# Tuning a helical minibinder against a bacterial collagen-like protein

The target is a bacterial collagen-like protein with this sequence: MKHSKSLLPLLSILLLTQACTITNEGPRGPQGNDGADGVQIYSSTSTIFADDFDIVDEFVSINEFEWDLLDESTVDEGLVLGYLQFEGTTSWHALPFSTPFENDLVNLRYVFDINSFDLLLEGEVADNNEVNEDLFDGDVLRVVAIPPSLLFKSKGLDYRNYNQVAEFYGLDDE

The starting minibinder is: NGLGPIPTKEEIRAELDANLAELEARRNSGEISLDEYREIFDPHILAYLDKKRIQRLRKAAEAAQ

Computed backbone of the complex, before any changes:
Amino acid sequence: MKHSKSLLPLLSILLLTQACTITNEGPRGPQGNDGADGVQIYSSTSTIFADDFDIVDEFVSINEFEWDLLDESTVDEGLVLGYLQFEGTTSWHALPFSTPFENDLVNLRYVFDINSFDLLLEGEVADNNEVNEDLFDGDVLRVVAIPPSLLFKSKGLDYRNYNQVAEFYGLDDE
Amino acid sequence: NGLGPIPTKEEIRAELDANLAELEARRNSGEISLDEYREIFDPHILAYLDKKRIQRLRKAAEAAQ
């Protein structure tokens, strides 16, 4: 023990001080290009267009987004989060999102898998296709994919609150 | 082989349409409620989306050899 006055670091560094995990990853903010060679969080921002919905029946329409960055590890063990911002506003609403429309509820939810993120618009009460898809036309969809290696002990983090998630992971619009 | 030919997007949609047409007829006749319709509906939608994703990935793999 005495001989190791300056030797200390090498033994314990492996777990704590060597934990590049905290210093190398945590503070990064840019969307989808953090740490070019390392693991990074990706976000995708898209405008929702009514014409992009594929009408399945009077109750369901589907808008499919292809997203190459959604890999198996993120899908199986990571976290995929969707957020909706109404046109002309600054607030983000976590998906799934429900809102009244006419005499019923309309739900905007999502499903995802490798290479895909799909919006499902459900519960429309008006006849056929002329009503449903216009409800969110021009609104903004933002998707955040968090690889499992970046899922820290963020138990105090409210993932339904986009601003909290963005601040914690350093995500900015620009 | 083992997987058979890659279905077209049109074939995948036609399968969904056929399944939903039967389900819709049961709803319209009153055999099932709207809530029951939606519970049976969801698995068909998820399967449809999965088939389209798999079709896209298989076509991409075929193009890359």
């Amino acid at each position: 023990m005495k001989h190791s006055k300056s030797l200390l670091p090498l033994l314990s560094i492996l777990l704590l001080t060597q934990a590049c995990t905290i210093t190398n990853e945590g503070p990064r903010g840019p969307q989808g290009n953090d740490g070019a060679d390392g693991v990074q969080i990706y976000s995708s921002t898209s405008t929702i267009f009514a014409d992009d919905f594929d009408i399945v029946d009077e109750f369901v329409s589907i808008n499919e987004f292809e997203w190459d960055l959604l890999d198996e590890s993120t899908v199986d063990e990571g976290l995929v989060l969707g957020y909706l911002q109404f046109e002309g506003t600054t607030s983000w609403h976590a998906l799934p999102f429900s809102t009244p429309f006419e005499n019923d509820l309309v739900n905007l939810r999502y499903v995802f898998d490798i290479n895909s993120f799909d919006l499902l618009l459900e519960g429309e009460v008006a006849d056929n296709n002329e009503v449903n898809e216009d409800l969110f036309d021009g609104d903004v969809l933002r998707v955040v994919a968090i690889p499992p290696s970046l899922l820290f002990k963020s138990k105090g983090l409210d993932y339904r609150n986009y601003n909290q998630v963005a601040e914690f992971y350093g995500l900015d619009d620009e | 082989n083992g997987l058979g030919p890659i279905p077209t997007k049109e074939e995948i949609r036609a399968e969904l349409d056929a399944n939903l047409a039967e389900l819709e007829a049961r709803r319209n006749s009153g055999e099932i409620s709207l809530d029951e319709y939606r519970e049976i509906f969801d698995p068909h939608i998820l399967a449809y989306l999965d088939k389209k994703r798999i079709q896209r990935l298989r076509k991409a793999a075929e193009a890359a050899q």

All structures and binding effects described here are predicted by computation, and none has been measured in a lab.

## The loop around the target's E58 and F59

Trial 1 makes the change R38->K in the binder's second helix, where the arginine only grazes the target's F59. The result is a predicted gain, and this variant becomes the template, the design on which further changes are made. K38 rests against the target's F59, forms a salt bridge with its E124 and hydrogen bonds to the backbone of its G123 and E124. Lysine's compact charged tip probably fits this spot better than arginine's broad one.

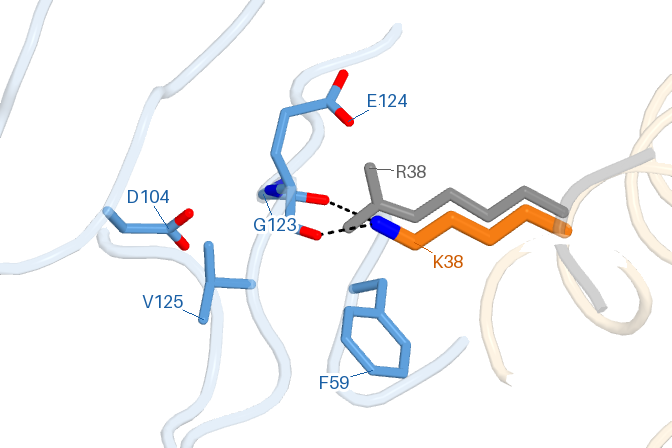
R38->K, with the old side chain in gray, the new one in orange and target residues, including F59, G123 and E124, in blue. Only one of the repeated predictions is pictured each time, with dashes for its possible hydrogen bonds; some don't hold up in repeat predictions, and the text doesn't count them.

Trial 2 is E24->K/K52->G. The binder's E24, in the first helix, sits near the like charges of the target's D57 and E58, while K52, in the second, pairs with the target's E64. By the model, the variant is more likely to bind, so both changes carry forward. K24 forms a salt bridge with the target's E58. G52 has no lasting contact, but the binder's R56 picks up the target's E64. Turning repulsion into attraction is a plausible cause, though neither change is tested alone.

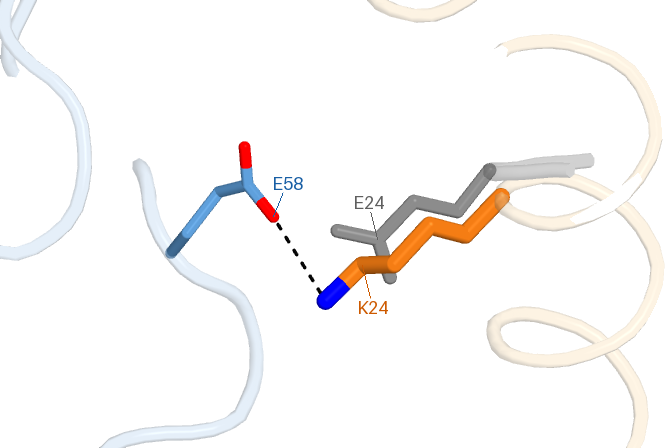
E24->K beside the target's E58.

Trial 3 tries F41->W in the second helix, where the phenylalanine lies against the target's D57, F59 and V60. This is a predicted loss, and the template keeps F41. Tryptophan still touches the target's V60 and reaches its E122, but leaves D57 and F59. The larger ring may be too bulky to settle in the same place.

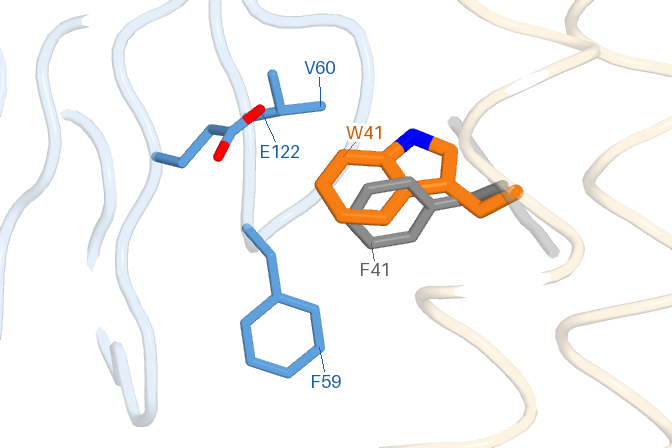
F41->W with the target's F59, V60 and E122, the old binder overlaid on the new pose.

Trial 4, R27->H/R53->A, replaces two binder arginines. R27 in the first helix pairs with the target's E58, and R53 in the second pairs with the target's D113 and touches its S116. The variant is far less likely to bind, by the model, and is set aside. It cannot be placed reliably on the target. Removing two salt bridges to an acidic surface could explain that, but their shares cannot be separated.

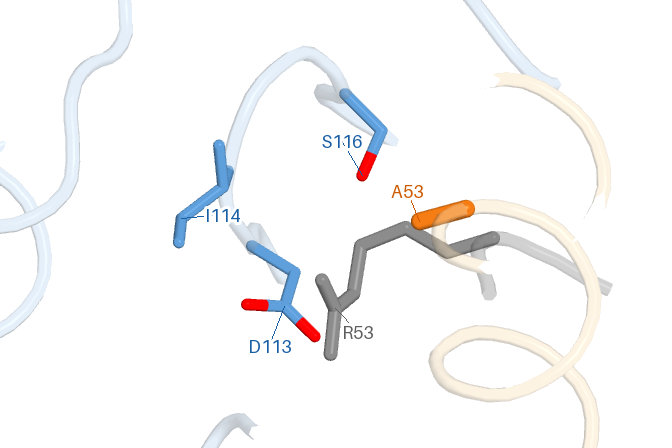
R53->A near the target's D113, I114 and S116.

## The strand at the target's V56 and its acidic neighbors

Trial 5 makes L16->F in the first helix, where the leucine contacts the target's V56. A predicted loss follows, so leucine stays. Phenylalanine keeps that contact, but the binder's R13 no longer rests on the target's V56, nor the binder's Y37 on the target's D57. The ring may nudge the helices out of their close fit.

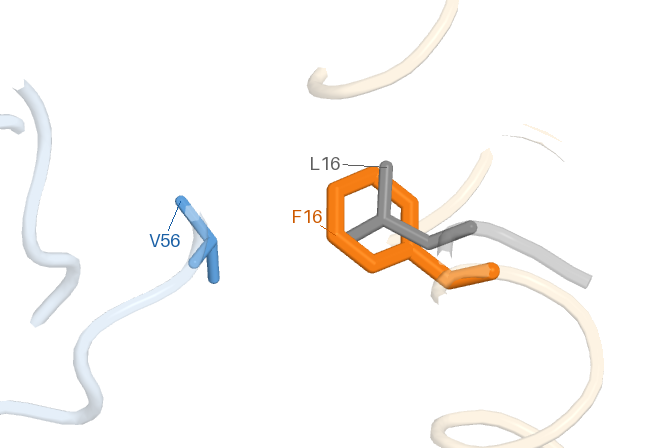
L16->F next to the target's V56.

Trial 6 is L16->H/I45->W, altering one residue on each binder helix, both of which touch the target's V56. The predicted loss is large, and the template is unchanged. No dependable complex emerges. A polar histidine and a bulky tryptophan could each disturb the packing around this small hydrophobic side chain.

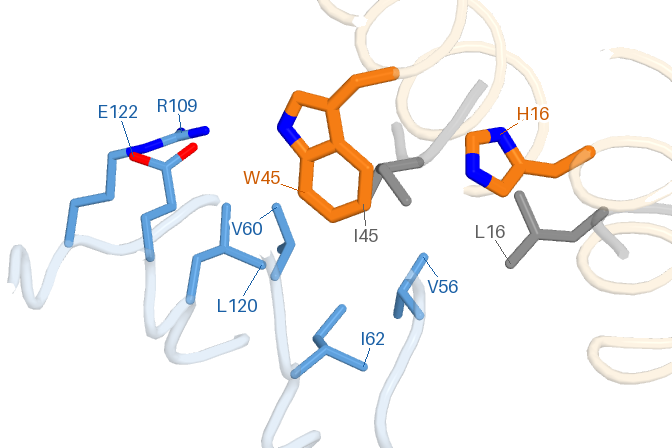
L16->H/I45->W among target residues including V56, V60, I62 and L120.

Trial 7 combines L20->R/R56->K. The binder's L20 lightly brushes the target's V56 and D57, while R56, far along the second helix, forms salt bridges with the target's E64 and E66. The model rates this design far less likely to bind, and neither change is kept. Its placement is uncertain. Arginine may fit poorly where leucine was, or lysine may fail to span both glutamates.

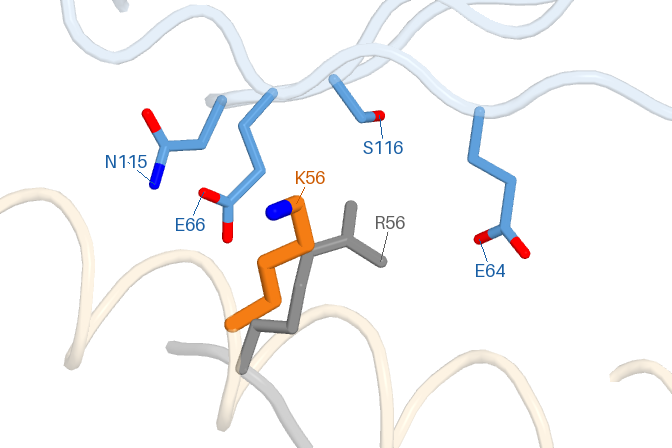
R56->K overlaid on the earlier pose, with the target's E64, E66, N115 and S116.

Trial 8 tests R27->D alone, at the arginine that pairs with the target's E58. It brings a large predicted loss, so R27 remains. The model finds no convincing way to seat the binder. The likely reason is charge reversal, which would put a carboxylate opposite an already acidic loop.

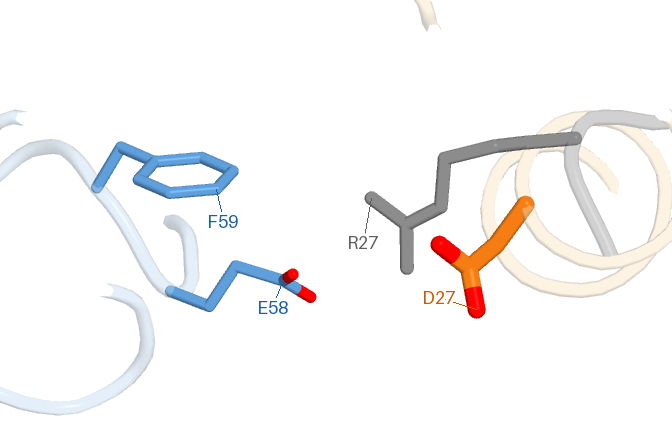
R27->D overlaid on the earlier pose, by the target's E58 and F59.

Trial 9, F41->L, returns to the binder ring that covers the target's D57, F59 and V60. This variant is more likely to bind, by the model, and becomes the template. L41 touches only the target's D57, while the binder's K38 regains a hydrogen bond to the backbone of the target's E124, lost in trial 2. Taken with the tryptophan result, this suggests that a smaller side chain lets its neighbors seat better, even though it covers less of the target itself.

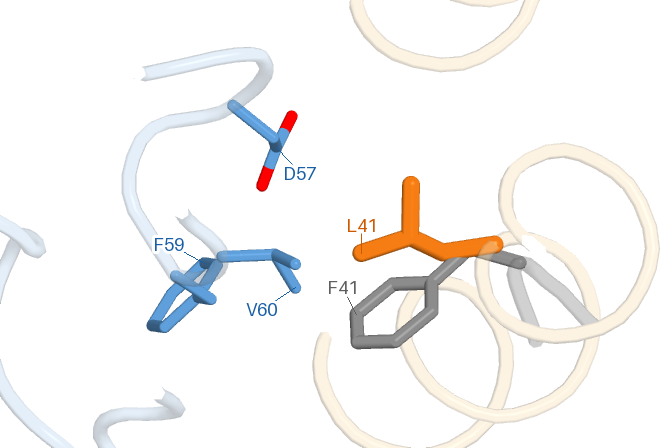
F41->L with the target's D57, F59 and V60.

Trial 10 is I45->E/L57->H. The binder's I45 lies on the target's V56 and V60, and L57, late in the second helix, leans on the target's N115. The outcome is a large predicted loss, and both changes are dropped. There is no trustworthy pose to inspect. Burying a glutamate against valines is probably costly, although the histidine may contribute.

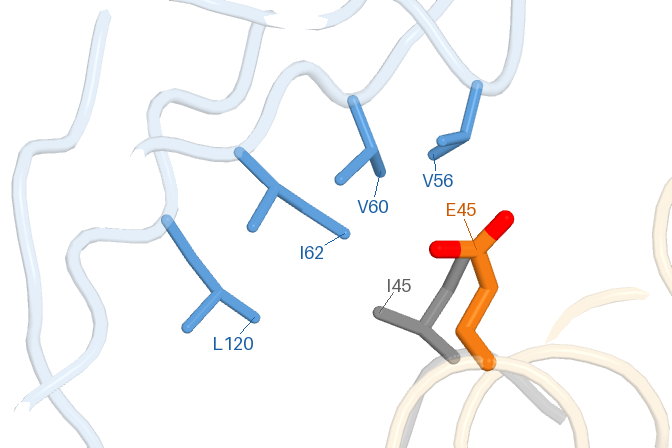
I45->E overlaid on the earlier pose, with the target's V56, V60, I62 and L120.

## Across the sheet to the target's E64, E66 and D113

Trial 11 makes K24->R/G52->K. In the template, K24 pairs with the target's D57 and E58, and G52 has no stable partner. The model gives a predicted gain, making this the new template. R24 pairs with the target's D57 alone, the restored K52 lies along the target's E64 and forms a salt bridge with it, and the binder's R56 gains a hydrogen bond to the target's N115. Lysine also favors a helix more than glycine does, so position 52 may be responsible, but the trial does not isolate it.

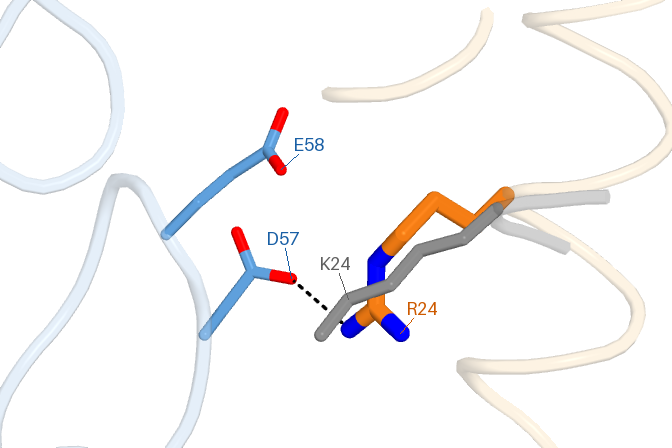
K24->R beside the target's D57 and E58.

Trial 12 tries D50->P in the second helix, where the aspartate sits close to the like charge of the target's D113. By the model, the design is less likely to bind, and D50 stays. Proline makes no persistent contact with the target. It removes the repulsion, but it cannot donate a backbone hydrogen bond, and the strain on the helix probably outweighs the relief.

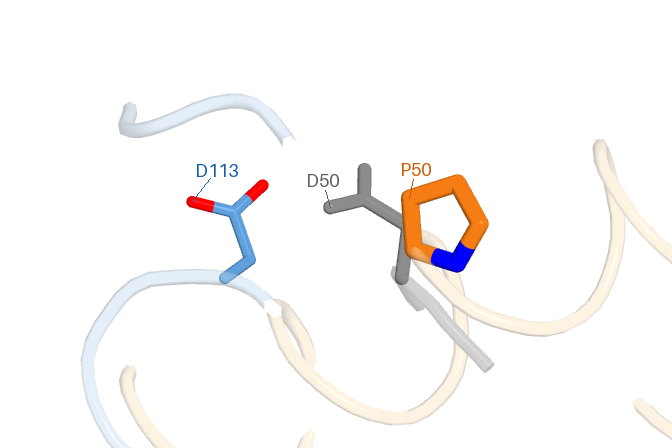
D50->P near the target's D113.

Trial 13, Y48->N, replaces a second-helix tyrosine that lies across the target's V56 and I62. The predicted loss is large, and the template keeps its tyrosine. No well-defined complex is found. Asparagine is presumably too short and polar to cover this hydrophobic patch.

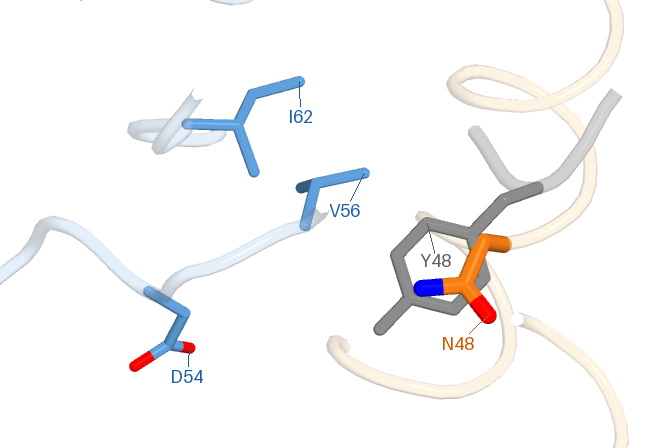
Y48->N with the target's D54, V56 and I62.

Trial 14 is R56->T. This binder arginine rests on the target's E66, forms a salt bridge with it and hydrogen bonds to the target's N115. The variant comes out less likely to bind, by the model, and is not kept. Threonine hardly reaches the target's E66, which suggests that the position benefits from length and positive charge.

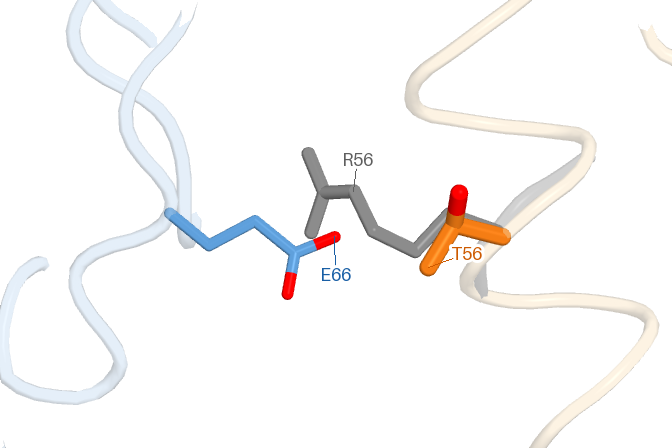
R56->T by the target's E66, the old binder overlaid on the new pose.

## The second helix's contact face and the flanking salt bridges

Trial 15 combines D42->E/L46->P. The binder's D42 pairs with the target's R109 while lying near its E122, and L46 contacts the target's V111. A large predicted loss leaves the template as it is. Neither new residue holds a contact, and the first helix rearranges its own, with R24 giving up its salt bridge to the target's D57. A mid-helix proline is the natural suspect, but the longer acid may also miss its partner.

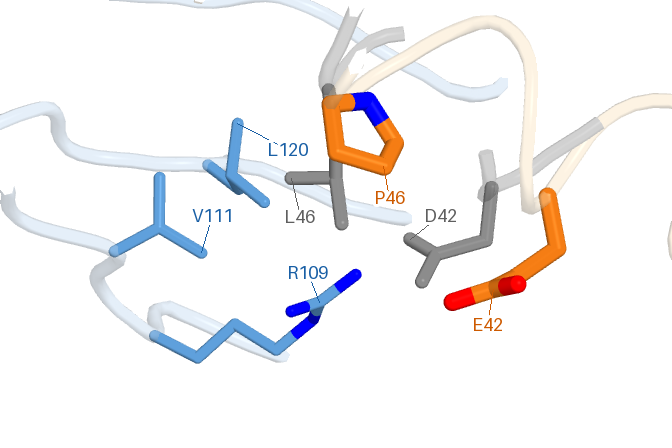
D42->E/L46->P with the target's R109, V111 and L120.

Trial 16 makes Y37->R/K38->M. The binder's Y37 hydrogen bonds to the target's D57 and lies against both it and F59, while K38 touches the target's F59 and pairs with its E124. The model finds this variant far less likely to bind, so it is dropped. R37 forms a salt bridge with the target's D57 but loses the ring's packing, and M38 keeps only the contact with the target's F59. The new charge pair apparently cannot make up for what the two changes remove.

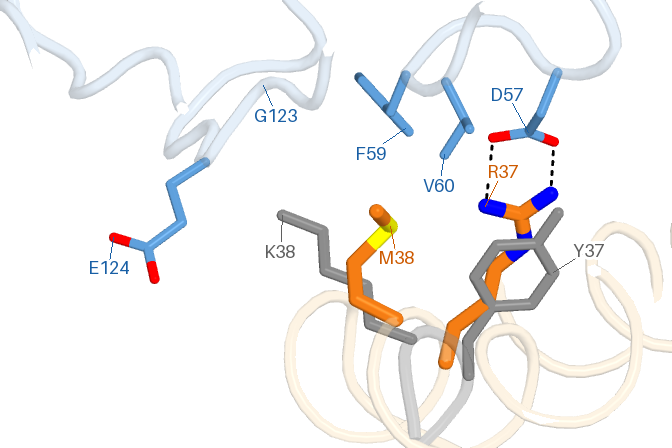
Y37->R/K38->M among target residues including D57, F59 and E124.

Trial 17 is K38->R/I45->D, replacing the lysine that engages the target's F59 and E124 and the isoleucine on the target's V56. This gives a large predicted loss, and the template stands. The binder has no reliable placement. Both changes could hurt: arginine trails lysine in trial 1, and aspartate would bring a charge against a hydrophobic surface.

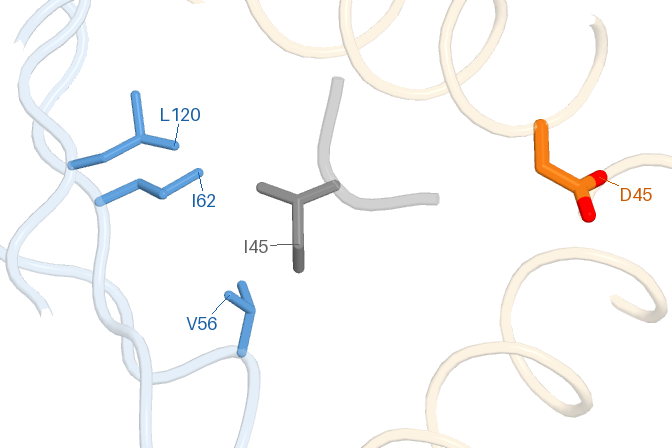
I45->D overlaid on the earlier pose, with the target's V56, I62 and L120.

Trial 18, R27->A/K52->A, trims the binder residues that form salt bridges with the target's E58 and E64, respectively. The result is a predicted loss, and neither alanine is adopted. A27 loses touch with the target, and A52 only skims its E64. The binder's K9 pairs with that glutamate instead, while R13 loses its salt bridge to the target's D54. The substitute pairing seems to compensate only in part.

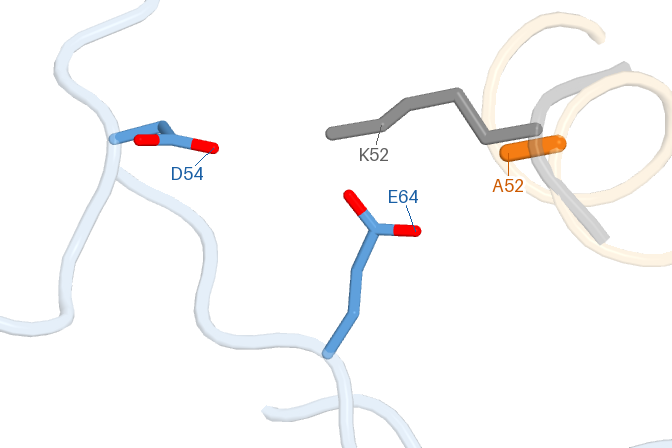
K52->A with the target's D54 and E64.

## The whole interface

The best design overall is the template from trial 11, which differs from the start by E24->R/R38->K/F41->L. By the model, it is far more likely to bind than the start, and its interface is predicted with confidence.

Its sequence is: NGLGPIPTKEEIRAELDANLAELRARRNSGEISLDEYKEILDPHILAYLDKKRIQRLRKAAEAAQ

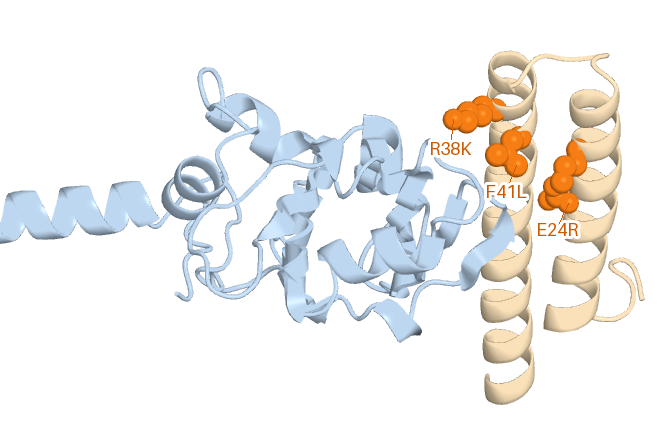
The final complex, with the target in pale blue, the binder in pale orange and the side chains that differ from the start as orange spheres.

The predictions favor a hydrophobic center bordered by positive charge. In the center, the binder's L16, I45 and Y48 cover the target's V56, with Y48 also reaching its I62. Leucine is preferred to the aromatic rings tried at binder positions 16 and 41, whereas position 48 does far better with tyrosine than with asparagine. The case for the binder's I45, for Y37 on the target's D57 and F59, and for L46 on the target's V111 rests on paired changes and is less certain.

Around that center, the model favors long basic side chains facing the target's acids. The binder's R24, R27, K38, K52, R53 and R56 meet the target's D57, E58, E124, E64, D113 and E66, respectively, and single changes support R27, K38 and R56 most directly. The predictions argue against an acid at binder position 27, charged or small polar residues over the hydrophobic patch, shortening the side chains that form salt bridges, and proline within the second helix.